# Side-chain requirements of a minibinder against a Chloroflexota DUF2283 protein

The target, a DUF2283 domain-containing protein from Chloroflexota (possibly one domain of it), had the sequence: MGRRWTQMKRGRFCRMRITRDLRVDALYIRFIDEPVGVITHRPSEDVAINYVPDGRVVGIEVLDASEYVFPAQERRIVVQNMEVVPA

The starting design, a 77-residue minibinder, had the sequence: RKTRIRYFKLRETPDSVYYARLFYDKDGNILSARRYQKDKKTGLFLAYESSLDDIEELLPEDAEELSKEEAFRIEGL

Predicted structure:
């Protein structure tokens, strides 16, 4: 089959990117940076998990993050067993 | 602090349904917008951030606002 194989390469894992969006009070965690078609699992109205049909996780979104995942005004995280790179 | 979120169905074509999710501040100003294209055959969503310069094109006057319950049934919003 002489196709370009873009379907085989759809959605490559990237460096995990954690973004705290203070304007809209959201937390995003991304594992795949390129635009890909996703299925969304929503365990609550403020939490979404996006994944591709083969099961790989594309990202996690938490809305109202200051109410559910962060202490007030906390912007620091503890990272263990990982190397952190500047954005 | 609570961000107001509104969901809209923008249009439907034979192959796709297009939606928007807009974040608003307490004064009613739009802070950001995300657009979605749902593929009707696969049910998969493609999501992307939109420039606020495109808001008038993004949100025409006759766009159908979705209730929160409707939006959550659409999976991906």
């Amino acid at each position: 089959m002489g196709r370009r194989w873009t379907q085989m390469k759809r959605g490559r894992f990237c460096r995990m990117r954690i973004t705290r969006d203070l304007r809209v009070d959201a937390l995003y965690i991304r594992f795949i940076d390129e635009p890909v078609g996703v299925i969304t699992h929503r365990p609550s109205e403020d939490v979404a998990i996006n994944y591709v049909p083969d099961g790989r996780v594309v990202g996690i979104e938490v809305l109202d993050a200051s109410e559910y995942v962060f202490p007030a005004q906390e912007r620091r995280i503890v990272v263990q067993n990982m190397e952190v790179v500047p954005a | 602090r609570k961000t107001r979120i509104r969901y809209f169905k923008l249009r439907e074509t034979p192959d796709s349904v297009y939606y928007a999710r807009l974040f608003y501040d307490k004064d009613g100003n739009i802070l950001s917008a995300r657009r979605y294209q749902k593929d009707k055959k696969t049910g998969l969503f493609l999501a992307y951030e939109s420039s606020l310069d495109d808001i008038e094109e993004l949100l025409p006057e006759d766009a159908e606002e979705l209730s929160k319950e409707e939006a959550f049934r659409i999976e991906g919003l």

The site combined exposed strands with neighbouring loops. Binder strand 4 lay along target residues Pro35 to Ile39 and paired with the backbone of Val38. Binder Thr3, Phe23 and Leu31 gathered around target Val24, binder Arg21 and Arg34 formed salt bridges with target Glu61, and binder helix 2 faced target Arg42 and Glu45.

All structures and changes in binding described here were computed, not measured. Each candidate was made from the best design so far, termed the reference, and compared with it. Swaps always refer to binder residues.

## Helix 2 and strands 3 and 4

In silico, p.Phe72Arg left affinity for the target about the same. Phe72, in helix 2, had packed against target Arg42 and Glu45, whereas the arginine made a hydrogen bond to Arg42 involving the backbone. Elsewhere, binder Asp39 reached target Trp5, and binder Arg21 no longer lay near the like-charged Arg42. These changes may have offset the lost packing. The starting design remained the reference.

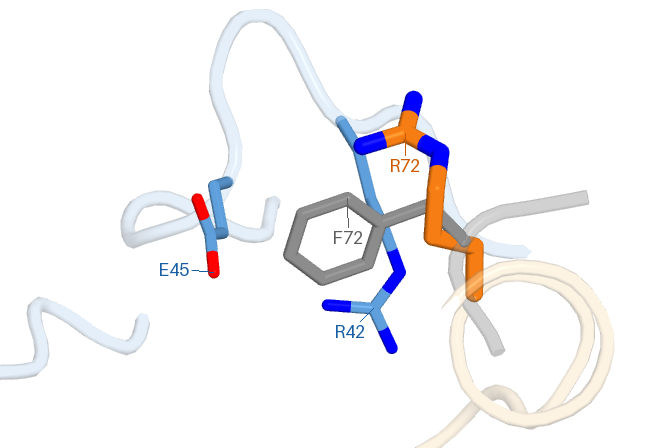
The p.Phe72Arg swap beside target Arg42 and Glu45, with the old side chain in gray, the new one in orange and target residues in blue. Each close-up shows one of several predicted models, with close polar atoms joined by dashes; the discussion ignores those that don't recur across predictions.

What p.Leu31Asp/p.Leu77Glu produced was far weaker predicted binding. Leu31, in strand 3, had packed on target Arg23 and Val24 and made a backbone hydrogen bond to Arg23, while the terminal Leu77 made one to target Arg42. The candidate could not be placed reliably and was discarded. A carboxylate would be a poor partner for Val24, but the two swaps could not be separated.

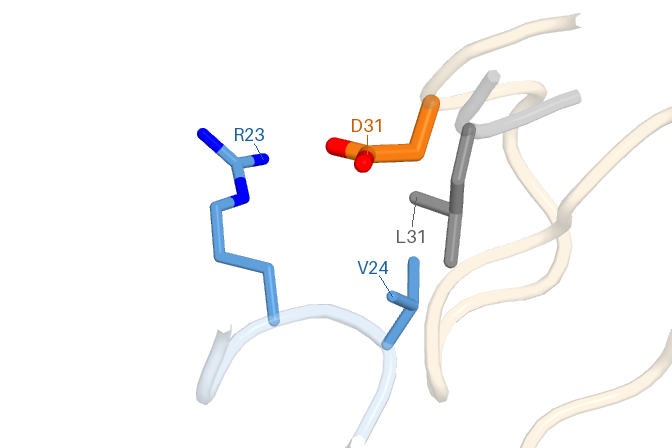
The p.Leu31Asp swap with target Arg23 and Val24.

The predicted outcome for p.Arg35Glu/p.Phe45Val, relative to the reference, was a gain. Position 35, in strand 3, had no stable target contact before or after, and valine at 45, in strand 4, kept the main-chain hydrogen bond to target Val38. Binder Arg21 again ceased to sit near target Arg42. Reduced repulsion or valine's preference for strands may have helped, though neither swap could be credited alone. Both were carried forward.

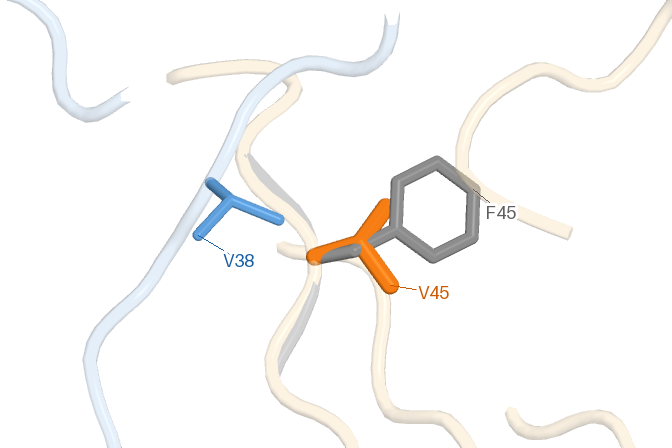
The p.Phe45Val swap with target Val38.

Binding-wise, the p.Leu44Ile candidate was predicted to be impaired. Leu44, in strand 4, had rested on target Gly37, Ile39 and Pro53. With isoleucine the binder shifted, keeping Gly37 and Pro53 but trading Ile39 for Trp5 and Val38. Both side chains are hydrophobic and of equal size, so branching next to the backbone probably fitted this surface less well. Leucine was retained.

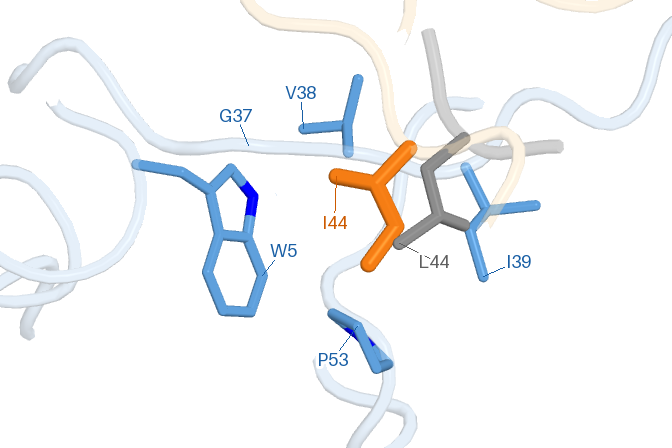
The p.Leu44Ile swap among target Trp5, Gly37, Val38, Ile39 and Pro53.

In silico, p.Glu75Leu lowered affinity sharply. Glu75, in helix 2, had only grazed target Thr40, yet the leucine candidate had no dependable binding mode and was dropped. So slight a contact did not explain the loss, although removing an acid from the helix facing target Arg42 may have contributed.

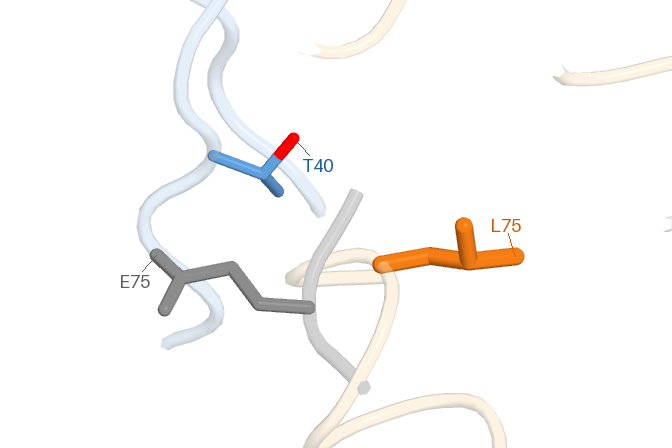
The p.Glu75Leu candidate laid onto the earlier design's pose, with target Thr40.

What p.Leu44Val produced was much weaker modelled binding. The packing of leucine on target Gly37, Ile39 and Pro53 gave way to an uncertain placement of the binder. Valine branches as early as isoleucine and is shorter, so the two results together suggested that this position needed both the reach and the shape of leucine. The reference stood.

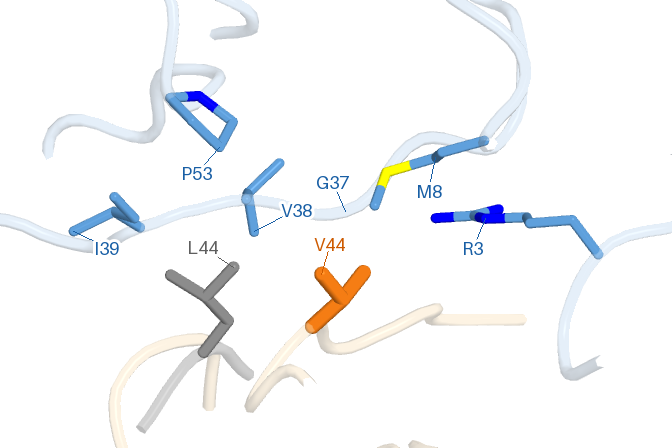
The p.Leu44Val swap with target Arg3, Met8, Gly37, Val38, Ile39 and Pro53.

## Around target Glu61 and Val24

The computed outcome for p.Arg21Met was a loss. Arg21, in strand 2, had formed a salt bridge with target Glu61, while methionine, long but uncharged, made no lasting contact. Binder Arg34 gained packing and a hydrogen bond with target Tyr28, apparently too little to replace the charge pair. Arginine was kept.

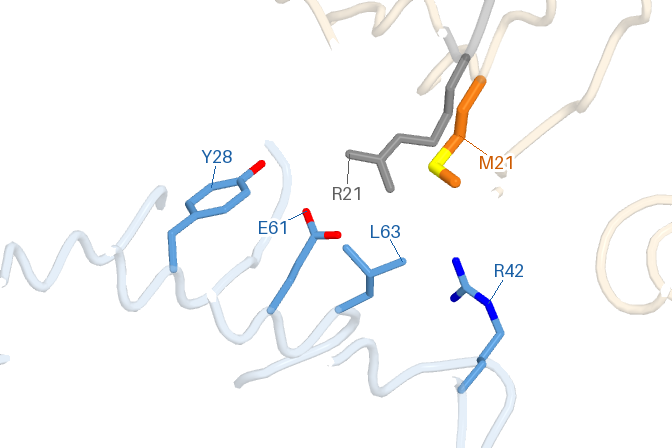
The p.Arg21Met swap near target Tyr28, Arg42, Glu61 and Leu63.

Binding-wise, p.Leu31Trp was modelled as an impairment and was not adopted. Leucine had packed on target Val24 and made its backbone hydrogen bond to target Arg23, but with tryptophan the arrangement of the complex became uncertain. The indole ring may have been too bulky for the spot.

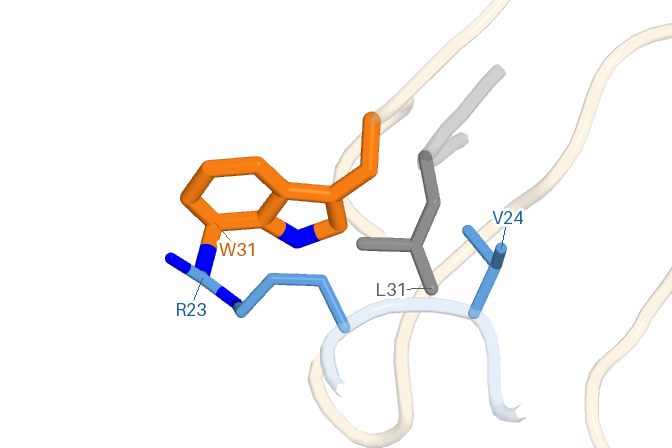
The p.Leu31Trp swap beside target Arg23 and Val24.

In silico, p.Arg34Met made little difference to affinity. This strand 3 arginine lost its salt bridge with target Glu61, and methionine found no regular partner. The same substitution had been costly at position 21, which suggested that the two arginines were unequal and that Arg21 mattered more. The reference was unchanged.

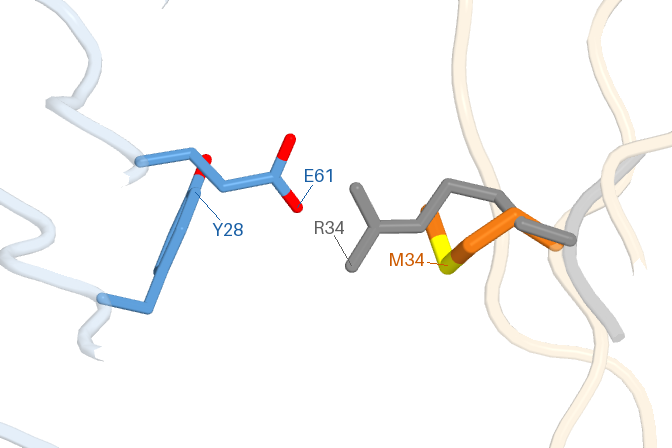
The p.Arg34Met swap with target Tyr28 and Glu61.

## Strand 4 and the periphery

What p.Val45Glu produced was far tighter predicted binding, and the candidate became the reference. Like phenylalanine and valine before it, glutamate kept the main-chain hydrogen bond to target Val38. Binder Leu46 gained packing on target Gly37, while binder Leu77 lost its hydrogen bond to target Arg42. These small changes hardly accounted for so large a gain. Added negative charge may have suited a site bordered by arginines, although the new glutamate showed no salt bridge.

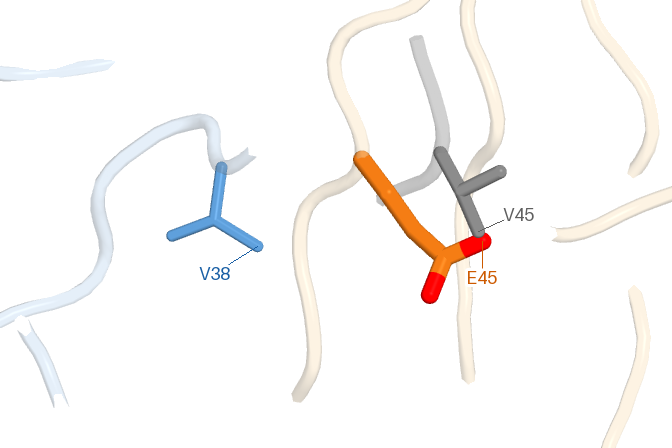
The p.Val45Glu swap beside target Val38.

The predicted outcome for p.Tyr18Phe was a wash. Tyr18, in strand 2, had packed on target Trp5, a contact that phenylalanine did not sustain. The binder also shifted, losing a salt bridge from its Glu35 to target Arg3 and the packing of its Leu44 and Leu46 on target Met8. These contacts with the target's N-terminal loop therefore seemed to contribute little. Tyrosine stayed.

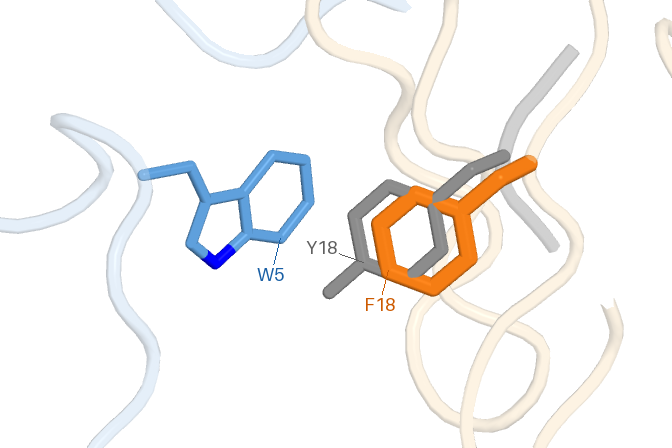
The p.Tyr18Phe swap with target Trp5.

Binding-wise, the p.Lys68Gln candidate was predicted to be improved, and it was carried forward. Lys68, in helix 2, had packed on target Glu45 and formed a salt bridge with it. Glutamine offered a hydrogen bond instead, and binder Arg1 gained packing on target Asp64. A neutral amide may have satisfied the target glutamate without bringing positive charge toward the nearby Arg42.

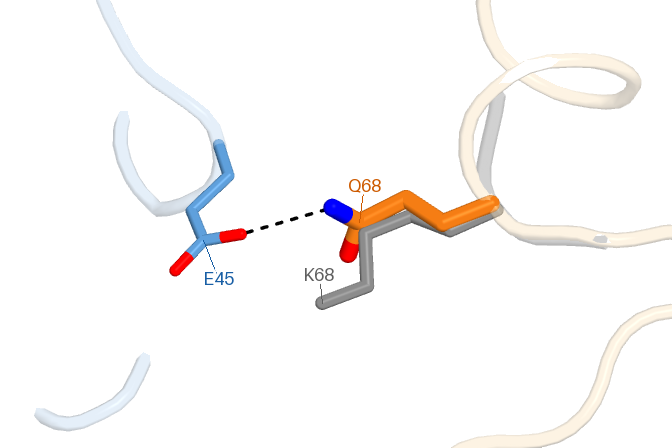
The p.Lys68Gln swap facing target Glu45.

In silico, p.Tyr48Phe/p.Asp54Glu left affinity essentially unaltered. Tyr48, in strand 4, had brushed target Arg4 and Pro35, and phenylalanine packed on Arg4. Position 54, in helix 1, had no consistent target contact with either acid. Both swaps were conservative and peripheral, in keeping with the neutral result, and neither was retained.

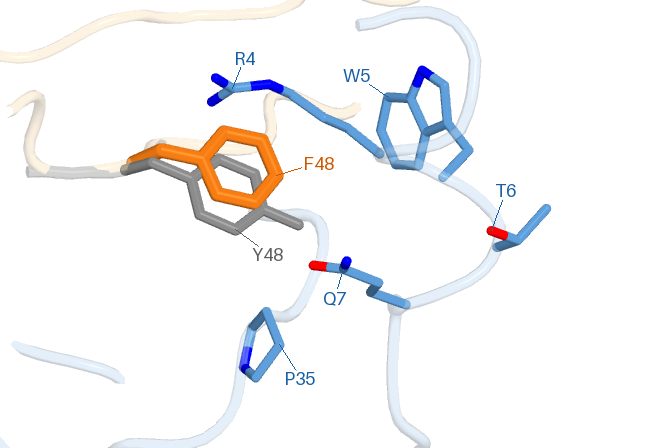
The p.Tyr48Phe swap near target Arg4, Trp5, Thr6, Gln7 and Pro35.

What p.Ala47Trp/p.Glu75Lys produced was much weaker computed binding. Ala47, in strand 4, had made no stable contact, whereas tryptophan packed on target Arg30. In this reference Glu75 packed on target Thr40 and formed a salt bridge with Arg42, but lysine merely skimmed Thr40. Binder Glu45 gained contacts with target Val38 and Thr40, and binder Phe72 with target Ser44, while binder Gln68 lost its hydrogen bond. Charge reversal beside Arg42 was a plausible cause, though the tryptophan could not be excluded. The pair was rejected.

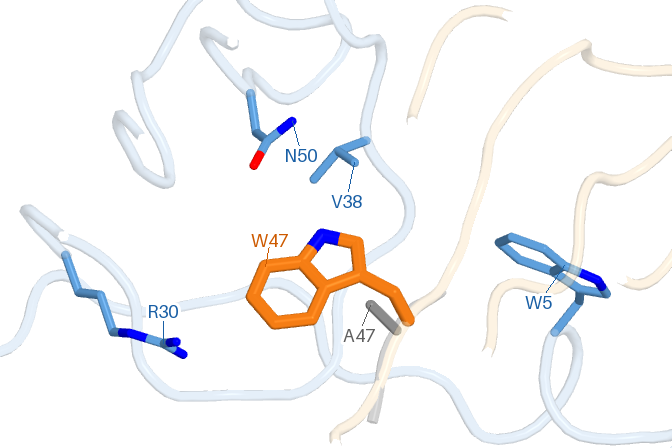
The p.Ala47Trp swap with target Trp5, Arg30, Val38 and Asn50.

The modelled outcome for p.Leu58Val was no appreciable change. Leu58, in helix 1, had no persistent target contact, and valine came only marginally within reach of target Arg3. The position appeared to lie outside the working interface, and leucine was left in place.

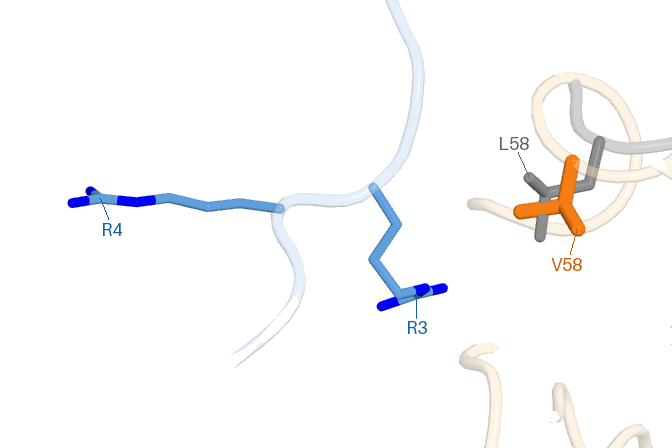
The p.Leu58Val swap near target Arg3 and Arg4.

## Around target Arg42 and Arg23

Binding-wise, p.Tyr36His/p.Glu75Met was predicted to be severely impaired. Histidine at 36, in strand 3, lightly touched target Arg42 where tyrosine had made no regular contact. Methionine at 75 packed on Arg42 but lost the salt bridge and the Thr40 contact. Binder Arg34, Leu44 and Gln68 each lost an interaction, and binder Arg21 lay near the like-charged Arg42, despite new contacts from binder Tyr7 and Leu77. The swaps were not isolated, but every candidate lacking Glu75 had fared far worse. Neither was kept.

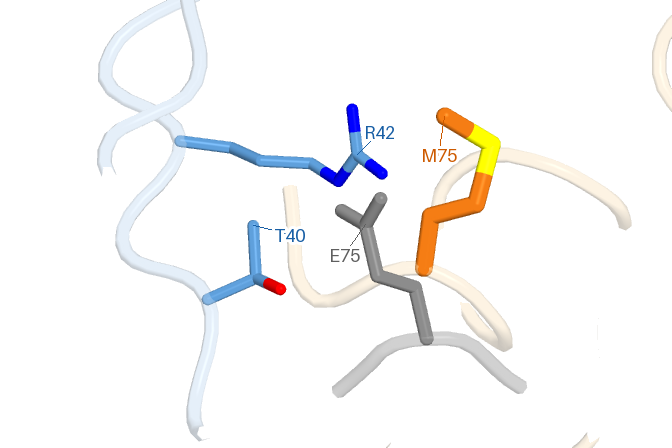
The p.Glu75Met swap with target Thr40 and Arg42.

In silico, p.Leu31Phe lowered affinity. The ring packed on target Arg23 and Val24, but the backbone hydrogen bond to Arg23 disappeared. Binder Phe23 also lost target Leu63, binder Gln68 lost target Glu45, and at target Asp64 a salt bridge from binder Lys2 replaced the packing of Arg1. As with tryptophan, aromatic bulk seemed to disturb the fit, and leucine remained.

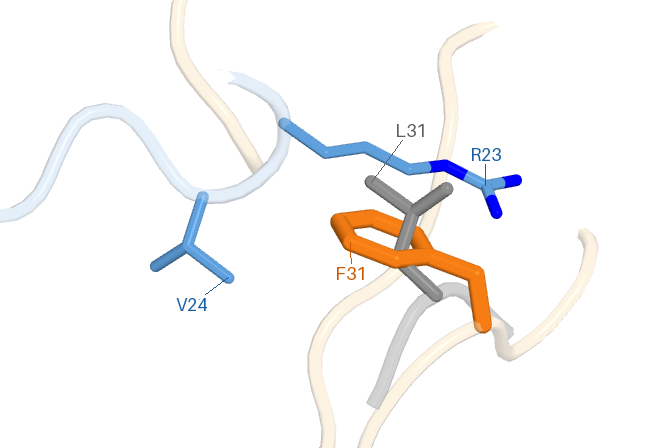
The p.Leu31Phe swap against target Arg23 and Val24.

What p.Phe72Arg produced on the current reference was far weaker predicted binding, and it was not adopted. Phenylalanine had packed on target Arg42 and Glu45. Arginine packed only on Arg42, bringing like charges together, while binder Gln68 gained packing on target Glu45. The same swap had been neutral in the starting design, where it hydrogen-bonded to Arg42, so its cost evidently depended on the surrounding interface.

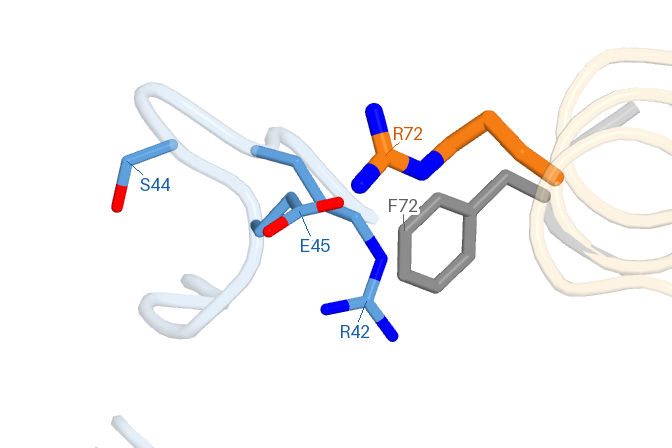
The p.Phe72Arg swap beside target Arg42, Ser44 and Glu45.

## The resulting complex

The best design overall was the p.Lys68Gln candidate, which differed from the start by p.Arg35Glu/p.Phe45Glu/p.Lys68Gln. It was predicted to bind far better than the starting design, with a confidently modelled interface.

Its sequence was: RKTRIRYFKLRETPDSVYYARLFYDKDGNILSAREYQKDKKTGLELAYESSLDDIEELLPEDAEELSQEEAFRIEGL

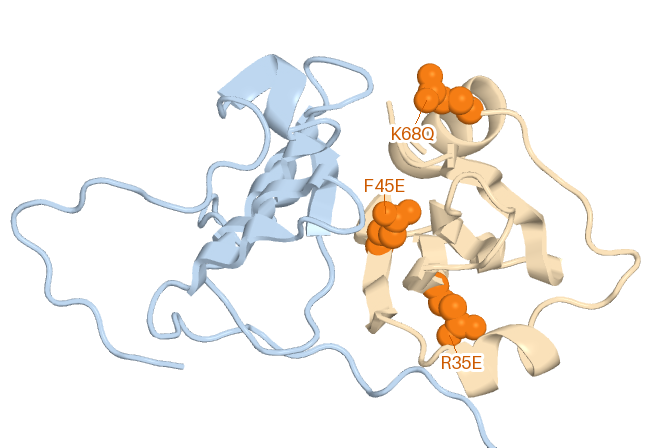
The whole final complex, with the target in pale blue, the binder in pale orange and the side chains that differ from the start as orange spheres.

## What the target wants from a binder

The predictions favoured a binder strand paired with target Val38, with glutamate at binder position 45 and leucine at 44 to cover target Gly37, Ile39 and Pro53. They also favoured leucine at binder position 31, against target Val24, and arginine at 21, opposite target Glu61, where binder Arg34 appeared dispensable. Binder Phe23 and Leu46 supplied further hydrophobic packing but were never varied. On helix 2, the preferred residues were a neutral glutamine at 68 facing target Glu45, phenylalanine at 72 over target Arg42 and Glu45, and glutamate at 75 paired with Arg42.

The predictions disfavoured β-branched side chains at binder position 44, aromatic rings at 31, loss of the charge at 21 or 75, and, in the improved design, arginine at 72. Conservative swaps at binder positions 18, 48, 54 and 58 made little difference. Overall, the models favoured closely fitted leucines at the hydrophobic patches and less positive charge on the binder, except opposite target Glu61.